# Reviewing an antibody Fv against A-type ATP synthase subunit F

Target, archaeal A-type ATP synthase subunit F: MAGMEIVAIGDRDTVIGFKLAGVSSAFEVDDPESAKRILKDVFQMQNVGVVIITEKLADQIRAFIERLTESADLPILIEVPDKTGPKGGPDPIQALIKKAVGIEIKI

Starting Fv: VH: EVQLQQFGAELVKPGASVKISCKASGYTFALDTIDWVKQSHGKSLEWIGDIFPLDGFKVYNQKFKGKATLTVDKSSSTAYMELRSLTSEDTAIYYCARRENNLLYHWGQGTSVTVSS VL: DIVMTQSPSSLSVSAGEKVTMSCKSSQSSSNSDFLANFLAWYQQKPGQPPKLLISGASNRASGVPDRFTGSGSGTDFTLTISSVQAEDLAVYYCQNAFGDSKTFGAGTKLELK

Backbone model:
């Protein structure tokens, strides 16, 4: 019940935002090959419940993601925008994180 | 039950290439990564790279890019590593290992590659 | 690249003694608690391939005797053998098994007097 980890993978701004929101396992990645390497390692872990990845990275490795998620019930992979513009709000990155965590909880 | 079969020795000339094999049995070959590890005599282990047989996705240690090429043949459950442009620095034992839960639980017996001048 | 530093390079002890060896990662601390899940210890006896002893810094692999204990967190890890046996003569390697470096330490050689 307790102890499921959340792992985030994305650009610098996304990683900083997830770390500030309390996601301790966040990796800055700017290329699809590095994203594949991390995803492969993470999907073999027993204690990861959710993987959050930016849409930009996910689009570049769509077939790889489909193969990984086809063979496993966990972790659940959630895609988020890799940037949220600072529009009117003081914490756009925090809003993105709450959306991602909220999606995981509802599932 | 899980077995990784490697053949014991290769003697090769400098400048040549060698391709060594790792035949797997006792598990679903396509679903687990195969890692390759170098050990020179009296020295530590060096990770060369790995390959995910399902789609052939490879990760190389930067030191071995251009030296090693990893491939698989899923129909025979066999992983291969080719080493090119061999020098005396490539003289070593080369292990394959099956990664399970991110750890190297099962190792082959190693192939000894000797590069002689 | 991540460097795994093991110390000491060798140990010479009598059977029945307690030994402790160290492994320190150069990994940044920002993800170090997560990355401890990828810290492994291997035993290599003469003429044999390495054998997994410890996963996730502290979890004994199947069939590994209780005298082997892994501990540590962050960047500092320890392998302890509570009562050394003759069959424990080997080199012990730690490894960071995450990412594209997957670096092994240089090893600690255990010898019996």
């Amino acid at each position: 019940m307790a102890g499921m980890e959340i792992v985030a993978i994305g650009d610098r701004d996304t990683v900083i935002g997830f770390k500030l929101a309390g996601v301790s396992s966040a990796f800055e990645v700017d290329d699809p090959e590095s994203a594949k390497r991390i995803l492969k390692d993470v999907f073999q872990m027993q204690n990861v419940g959710v993987v959050i990845i930016t849409e930009k990275l996910a689009d570049q490795i769509r077939a790889f993601i489909e193969r990984l998620t086809e063979s496993a019930d966990l972790p659940i992979l959630i895609e988020v925008p890799d940037k949220t513009g600072p529009k009117g709000g003081p914490d756009p990155i925090q809003a993105l994180i709450k959306k991602a965590v909220g999606i995981e909880i509802k599932i | 039950e899980v077995q990784l079969q490697q053949f014991g020795a290769e003697l090769v000339k400098p400048g040549a290439s060698v391709k060594i094999s790792c035949k797997a049995s006792g598990y679903t070959f396509a679903l687990d990564t195969i890692d390759w590890v170098k050990q020179s005599h009296g020295k530590s282990l060096e990770w060369i790279g790995d390959i995910f047989p399902l789609d052939g996705f490879k990760v190389y240690n930067q030191k071995f890019k251009g030296k090693a090429t990893l491939t698989v043949d899923k129909s025979s459950s066999t992983a291969y590593m080719e080493l090119r442009s061999l020098t005396s620095e490539d003289t070593a034992i080369y292990y394959c290992a099956r990664r399970e839960n991110n750890l190297l639980y099962h190792w082959g017996q190693g192939t000894s590659v000797t590069v002689s001048s | 690249d991540i460097v795994m530093t093991q110390s000491p390079s060798s140990l010479s002890v009598s059977a029945g003694e307690k030994v402790t060896m160290s492994c320190k990662s150069s990994q940044s601390s920002s993800n170090s608690d997560f990355l401890a899940n990828f810290l492994a210890w291997y035993q290599q006896k003469p003429g044999q391939p390495p054998k997994l002893l410890i996963s996730g810094a502290s979890n004994r692999a199947s069939g590994v005797p209780d005298r082997f204990t892994g501990s540590g967190s962050g960047t500092d890890f320890t392998l302890t053998i509570s009562s050394v046996q003759a069959e424990d003569l080997a080199v012990y390697y730690c490894q960071n098994a995450f990412g594209d470096s997957k670096t092994f330490g240089a090893g600690t050689k255990l010898e019996l007097k």

Residues are numbered sequentially along each chain, and the binder's are marked heavy or light. All structures and effects described here were computed, so they may not reflect real binding.

The site centered on the target helix carrying R37, K40 and D41. The heavy chain faced K40 and reached toward F64 and R67 on another helix. The light chain covered a nonpolar patch around target F27, I38 and M45. The starting Fv was the first baseline, against which mutants were compared until a better one replaced it.

## Heavy N101D

The predicted effect of heavy N101D on target engagement was negligible. The asparagine in CDR-H3 had hydrogen-bonded to target Q46, and aspartate bonded to that residue's backbone. One polar contact apparently stood in for another, and the baseline stayed.

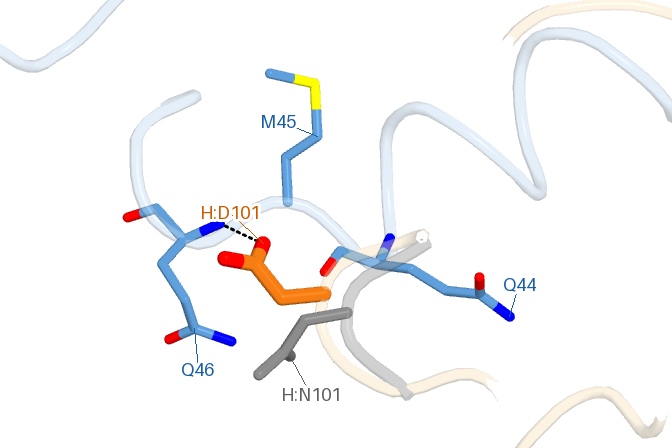
Heavy N101D beside target Q44, M45 and Q46, with the old side chain gray, the new one orange and target residues blue. In every panel, a dashed line is a polar contact in that particular model; the text follows the consensus of the predictions, so the two can differ.

## Light N31I and N37D

For predicted binding, light N31I with N37D was severely harmful, and both were dropped. In CDR-L1, N31 had hydrogen-bonded to the backbone of target A26 and rested against F27, while N37 lay against M45. The mutant could not be placed reliably. Isoleucine's lack of a polar group or the new charge beside methionine could have been responsible.

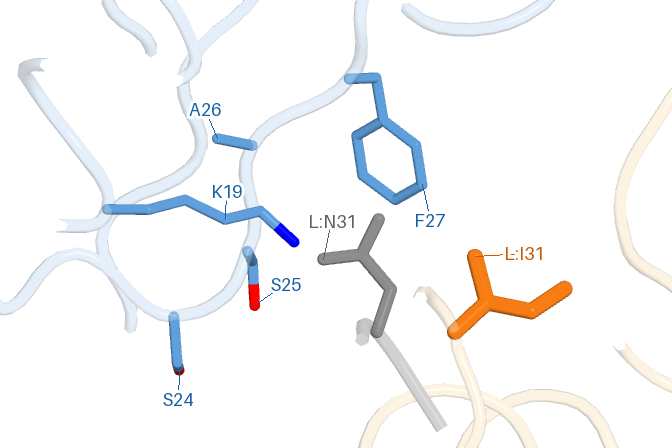
Light N31I, laid onto the earlier pose, near target K19, A26 and F27.

## Light D100L

With light D100L, the modelled interaction was essentially undisturbed. This CDR-L3 position gave up a salt bridge to target R37, but leucine packed against S34 and R37, perhaps compensating. Heavy D50 also lost its bridge to target K40. The baseline was unchanged.

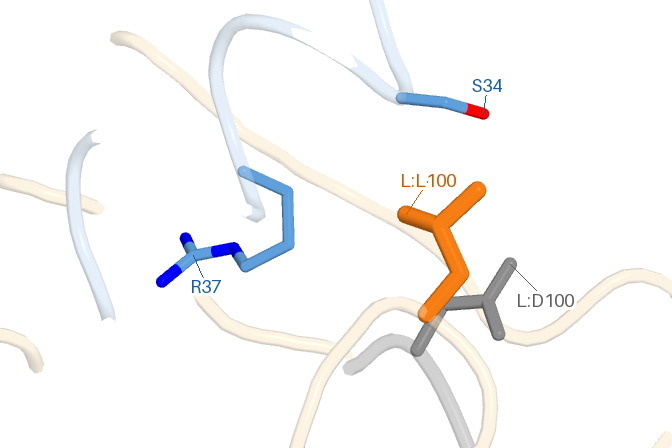
Light D100L beside target S34 and R37.

## Heavy F52D and L54G

My read on heavy F52D with L54G was a predicted gain in affinity, and this mutant became the baseline. In CDR-H2, F52 had merely leaned on target K40, whereas aspartate formed a salt bridge with it as heavy D50 lost its own. Glycine gave up leucine's contact with target R67. Charge pairing or a freer loop may have helped, but neither substitution was tried alone.

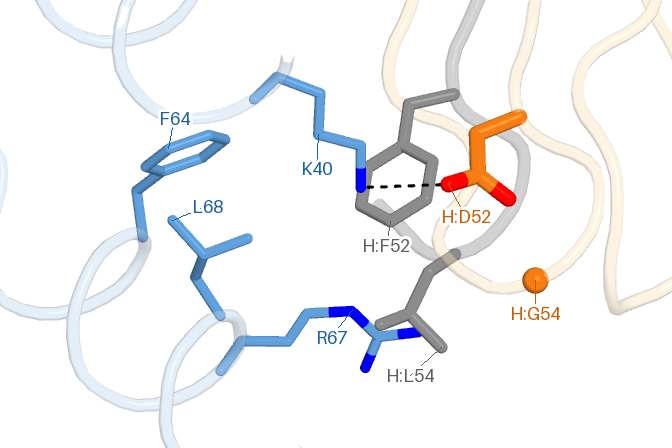
Heavy F52D and L54G near target K40, F64 and R67.

## Light N31S

Relative to the baseline, light N31S was expected to bind about the same, and it was not kept. Asparagine's hydrogen bonds to target K19 and the A26 backbone gave way to one with the S24 backbone, while contact with F27 persisted. A small polar side chain seemed sufficient at this strand edge.

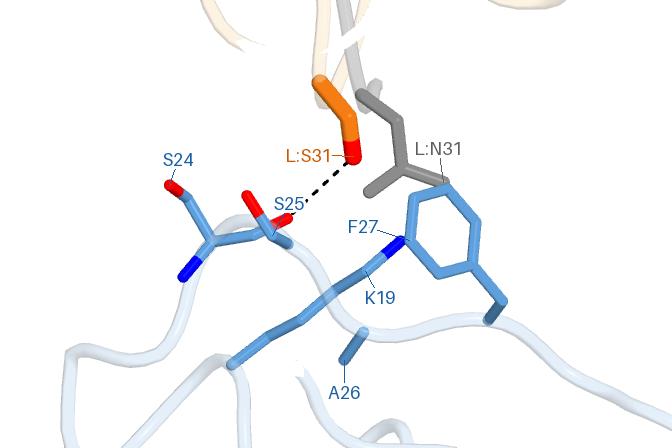
Light N31S near target K19, S24, A26 and F27.

## Heavy D55Y

Placed in the baseline, heavy D55Y shifted predicted binding favorably and was carried forward. The CDR-H2 aspartate had paired with target K40 and touched R67, while tyrosine only grazed R67, E70 and S71. Those light contacts hardly explained the gain, which may have come from rearrangement nearby. Heavy F57 moved onto target R67, heavy T33 hydrogen-bonded to Q44, and heavy D50 took over from D52 in bridging to K40.

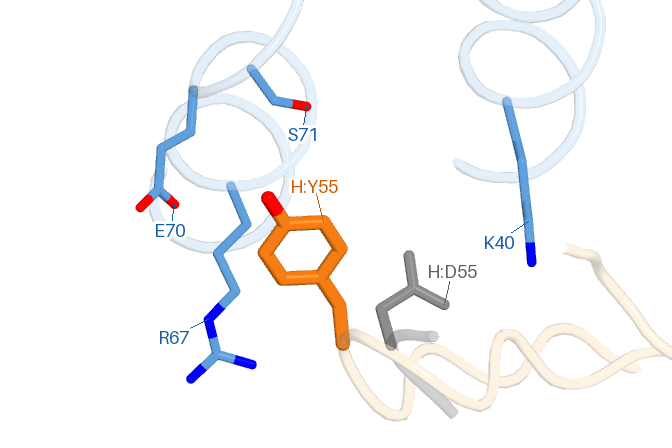
Heavy D55Y with target K40, R67, E70 and S71.

## Light A97M

The computed effect of light A97M was reduced engagement, so alanine stayed. Both side chains at this CDR-L3 position made only marginal contact with target D41. Heavy T33 lost its hydrogen bond to target Q44, which suggested that the added bulk acted indirectly.

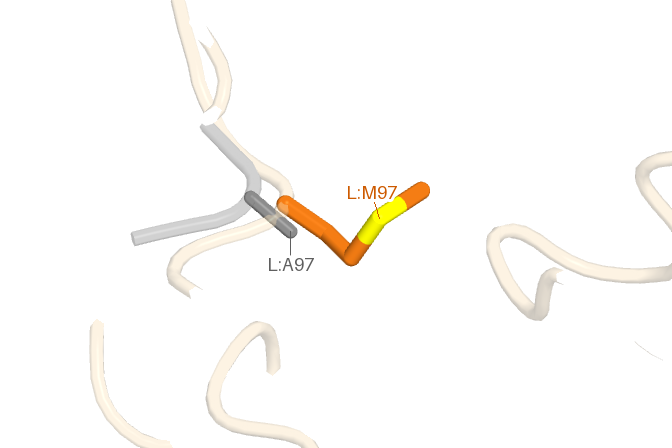
Light A97M, with no target residue close enough to draw.

## Light S30Y

For modelled binding, light S30Y was harmful and was set aside. The CDR-L1 serine had just brushed target K19. Tyrosine reached F27, but neighboring light N31 lost its contacts with K19, A26 and F27. The ring appeared to displace more than it contributed.

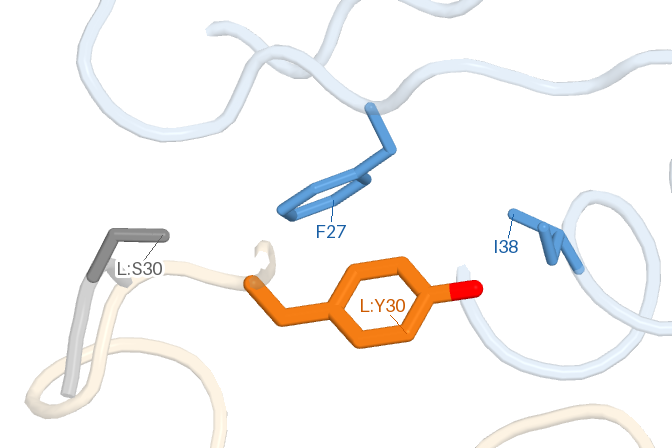
Light S30Y near target F27 and I38, with the old binder laid onto the new pose.

## Light N31L

Light N31L undermined the predicted interaction and was discarded. Leucine still touched target F27 but could not hydrogen-bond to K19 or the A26 backbone, and light L35 slipped off F27. Since serine had been tolerated, the position probably needed a polar group more than asparagine specifically.

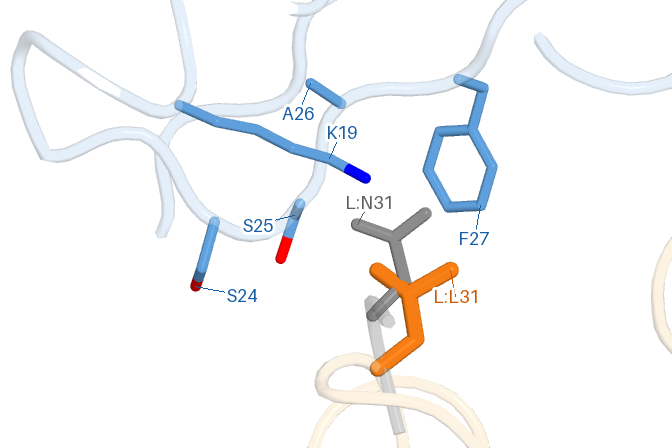
Light N31L near target K19, A26 and F27.

## Light F38I

I read light F38I as a loss in predicted affinity, and the baseline stood. The CDR-L1 ring had spanned target D41 and M45, while isoleucine reached only M45. Light N31 also lost its hydrogen bonds and light L35 left target F27, so the ring may have braced the loop as well.

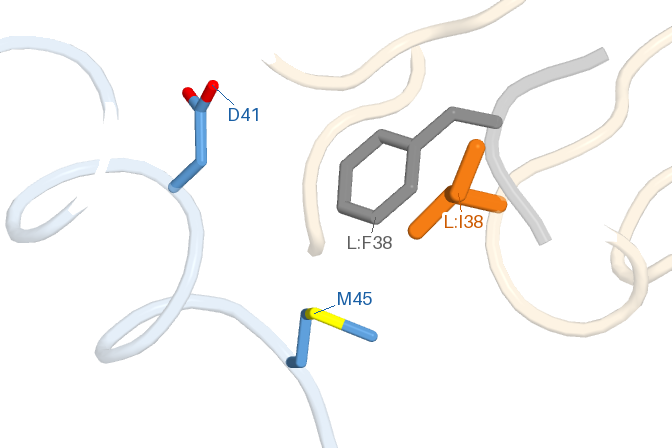
Light F38I beside target D41 and M45.

## Light F98L

Compared with the baseline, light F98L was predicted to bind far worse and was dropped. This CDR-L3 phenylalanine had nestled among target F27, I38, D41 and V42. With leucine, no dependable binding arrangement emerged, suggesting that hydrophobicity alone could not replace the broad, flat ring.

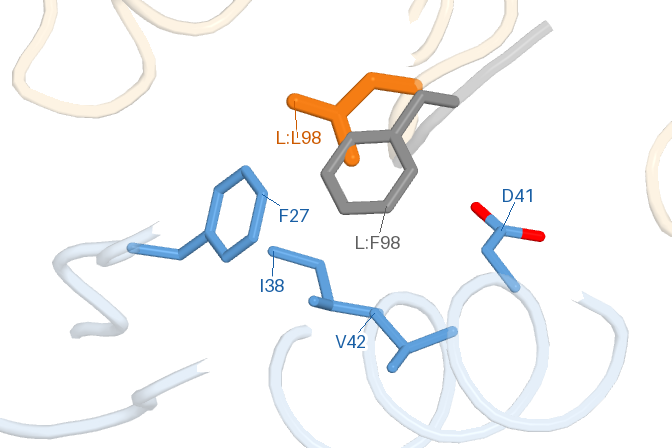
Light F98L with target F27, I38, D41 and V42.

## Light F98S

Introducing light F98S shifted computed binding sharply for the worse, so phenylalanine remained. The complex was again too uncertain to assign contacts. Small, polar serine would presumably leave the space between target F27, I38 and V42 unfilled, consistent with the ring acting as an anchor.

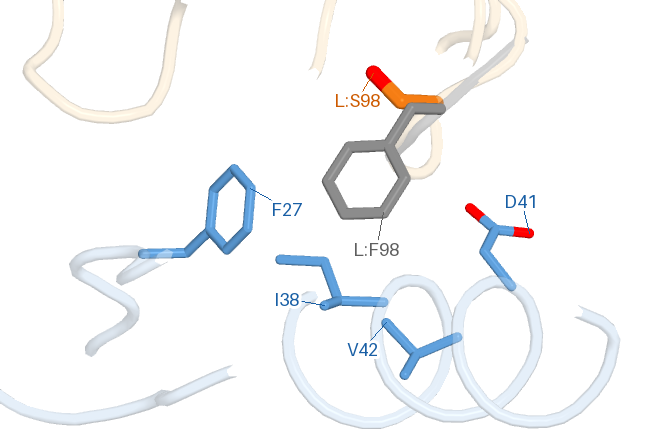
Light F98S, laid onto the earlier pose, near target F27, I38, D41 and V42.

## Light A97T

The expected effect of light A97T was weaker engagement, and it was not adopted. Threonine, like alanine, scarcely met target D41, but heavy T33 and R99 both lost hydrogen bonds to Q44. As methionine had also fared poorly, space beside light F98 was probably limited.

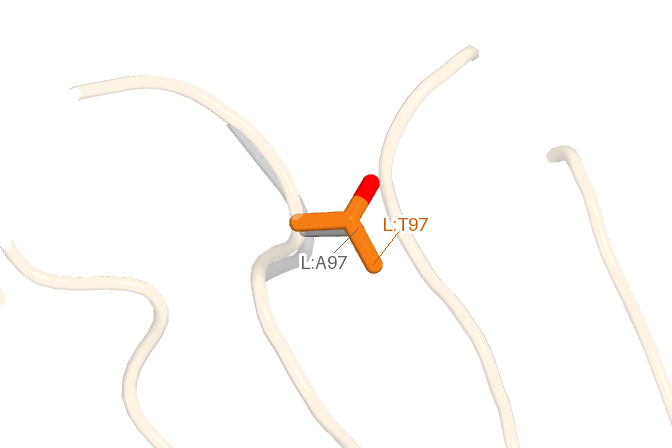
Light A97T, with no target residue near enough to show.

## Light D100R

For predicted binding, light D100R was detrimental and was left out. Aspartate had hydrogen-bonded to target S34 and paired with R37. Arginine found a salt bridge with target D31 and touched E33 and S34, but R37 ended up near the positive heavy R99 and light K102, and heavy-chain bonds to Q44 were lost. Neutral leucine had been tolerated earlier, so the added positive charge was the likelier problem.

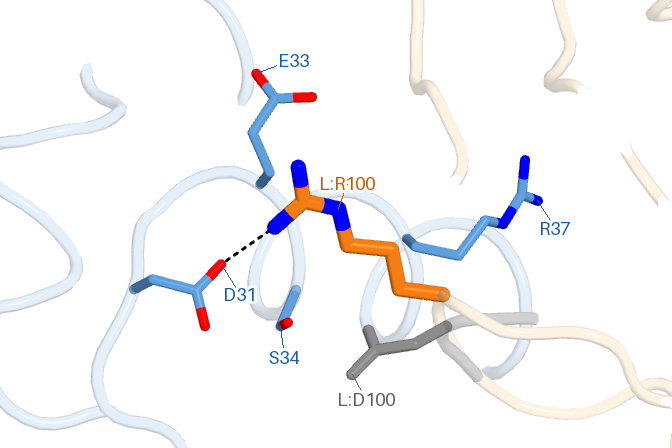
Light D100R near target D31, E33, S34 and R37.

## Heavy V59F

Heavy V59F reinforced the modelled interaction, and this mutant became the baseline. The CDR-H2 valine had touched only target R37, whereas phenylalanine lay against K36, R37, K40 and F64. The long aliphatic stems of lysine and arginine can cradle a ring, which plausibly explained the gain. Heavy D50 switched its salt bridge from target K40 to R37, while heavy T33 and Y55 gained hydrogen bonds to K40 and S71, respectively.

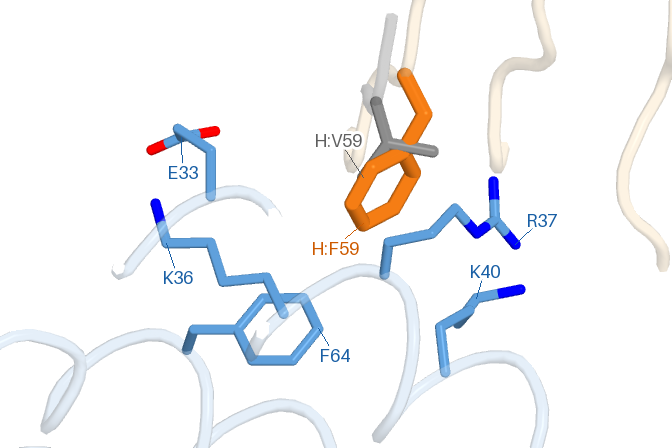
Heavy V59F with target K36, R37, K40 and F64.

## Light N37K

My read on light N37K was no real difference in predicted affinity, so asparagine stayed. Lysine traded packing against target M45 for a salt bridge with E5. Surface ion pairs often gain little over solvation, and this exchange apparently broke even.

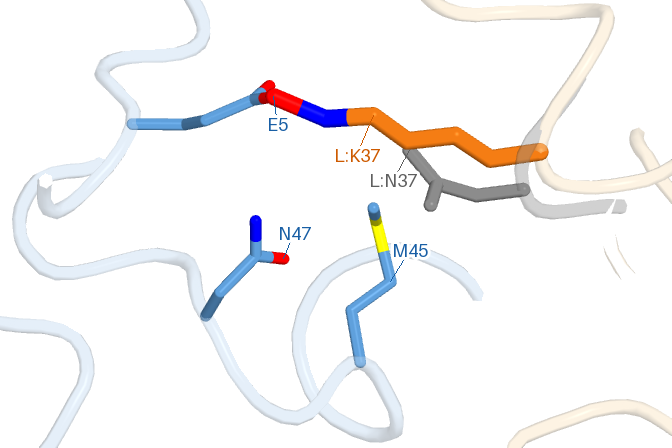
Light N37K near target E5, M45 and N47.

## The resulting design

The best design carried heavy F52D, L54G, D55Y and V59F, all in CDR-H2, with the light chain unchanged. It had a confidently modelled interface and was predicted to bind far better than the start.

Final Fv: VH: EVQLQQFGAELVKPGASVKISCKASGYTFALDTIDWVKQSHGKSLEWIGDIDPGYGFKFYNQKFKGKATLTVDKSSSTAYMELRSLTSEDTAIYYCARRENNLLYHWGQGTSVTVSS VL: DIVMTQSPSSLSVSAGEKVTMSCKSSQSSSNSDFLANFLAWYQQKPGQPPKLLISGASNRASGVPDRFTGSGSGTDFTLTISSVQAEDLAVYYCQNAFGDSKTFGAGTKLELK

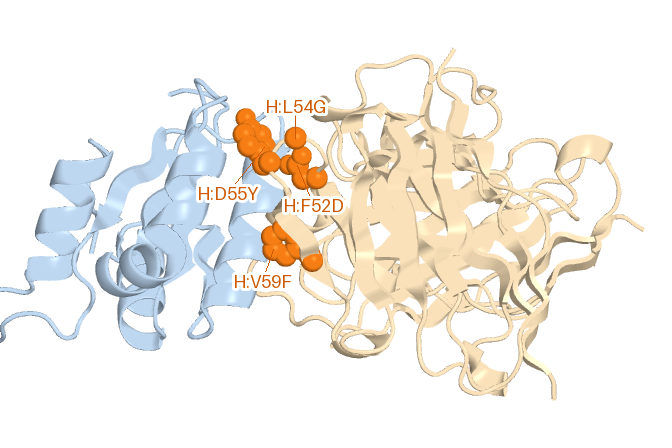
The final complex, with the target pale blue, the binder pale orange and side chains that differ from the start as orange spheres.

## What this target wants

The predictions favored aromatic coverage of two surfaces. Light F98 and F38 appeared to carry the patch around target F27, I38 and M45, alongside the untested light F34. Heavy F59, with F57 and Y55 nearby, covered the stretch from target K36 and K40 to F64 and R67.

Around those rings, the best model matched charges: heavy D50 with target R37, heavy D52 with K40, and heavy R99 and light K102 with D41. Of these binder residues, only D52 was tested, and only together with G54.

The predictions also favored small side chains at light 30 and 97 and a small hydrogen-bonding one at light 31. Heavy 101 and light 37 each tolerated a charged replacement made alone. They argued against removing the rings at light 38 or 98, making light 31 nonpolar, or placing a positive charge at light 100 beside target R37.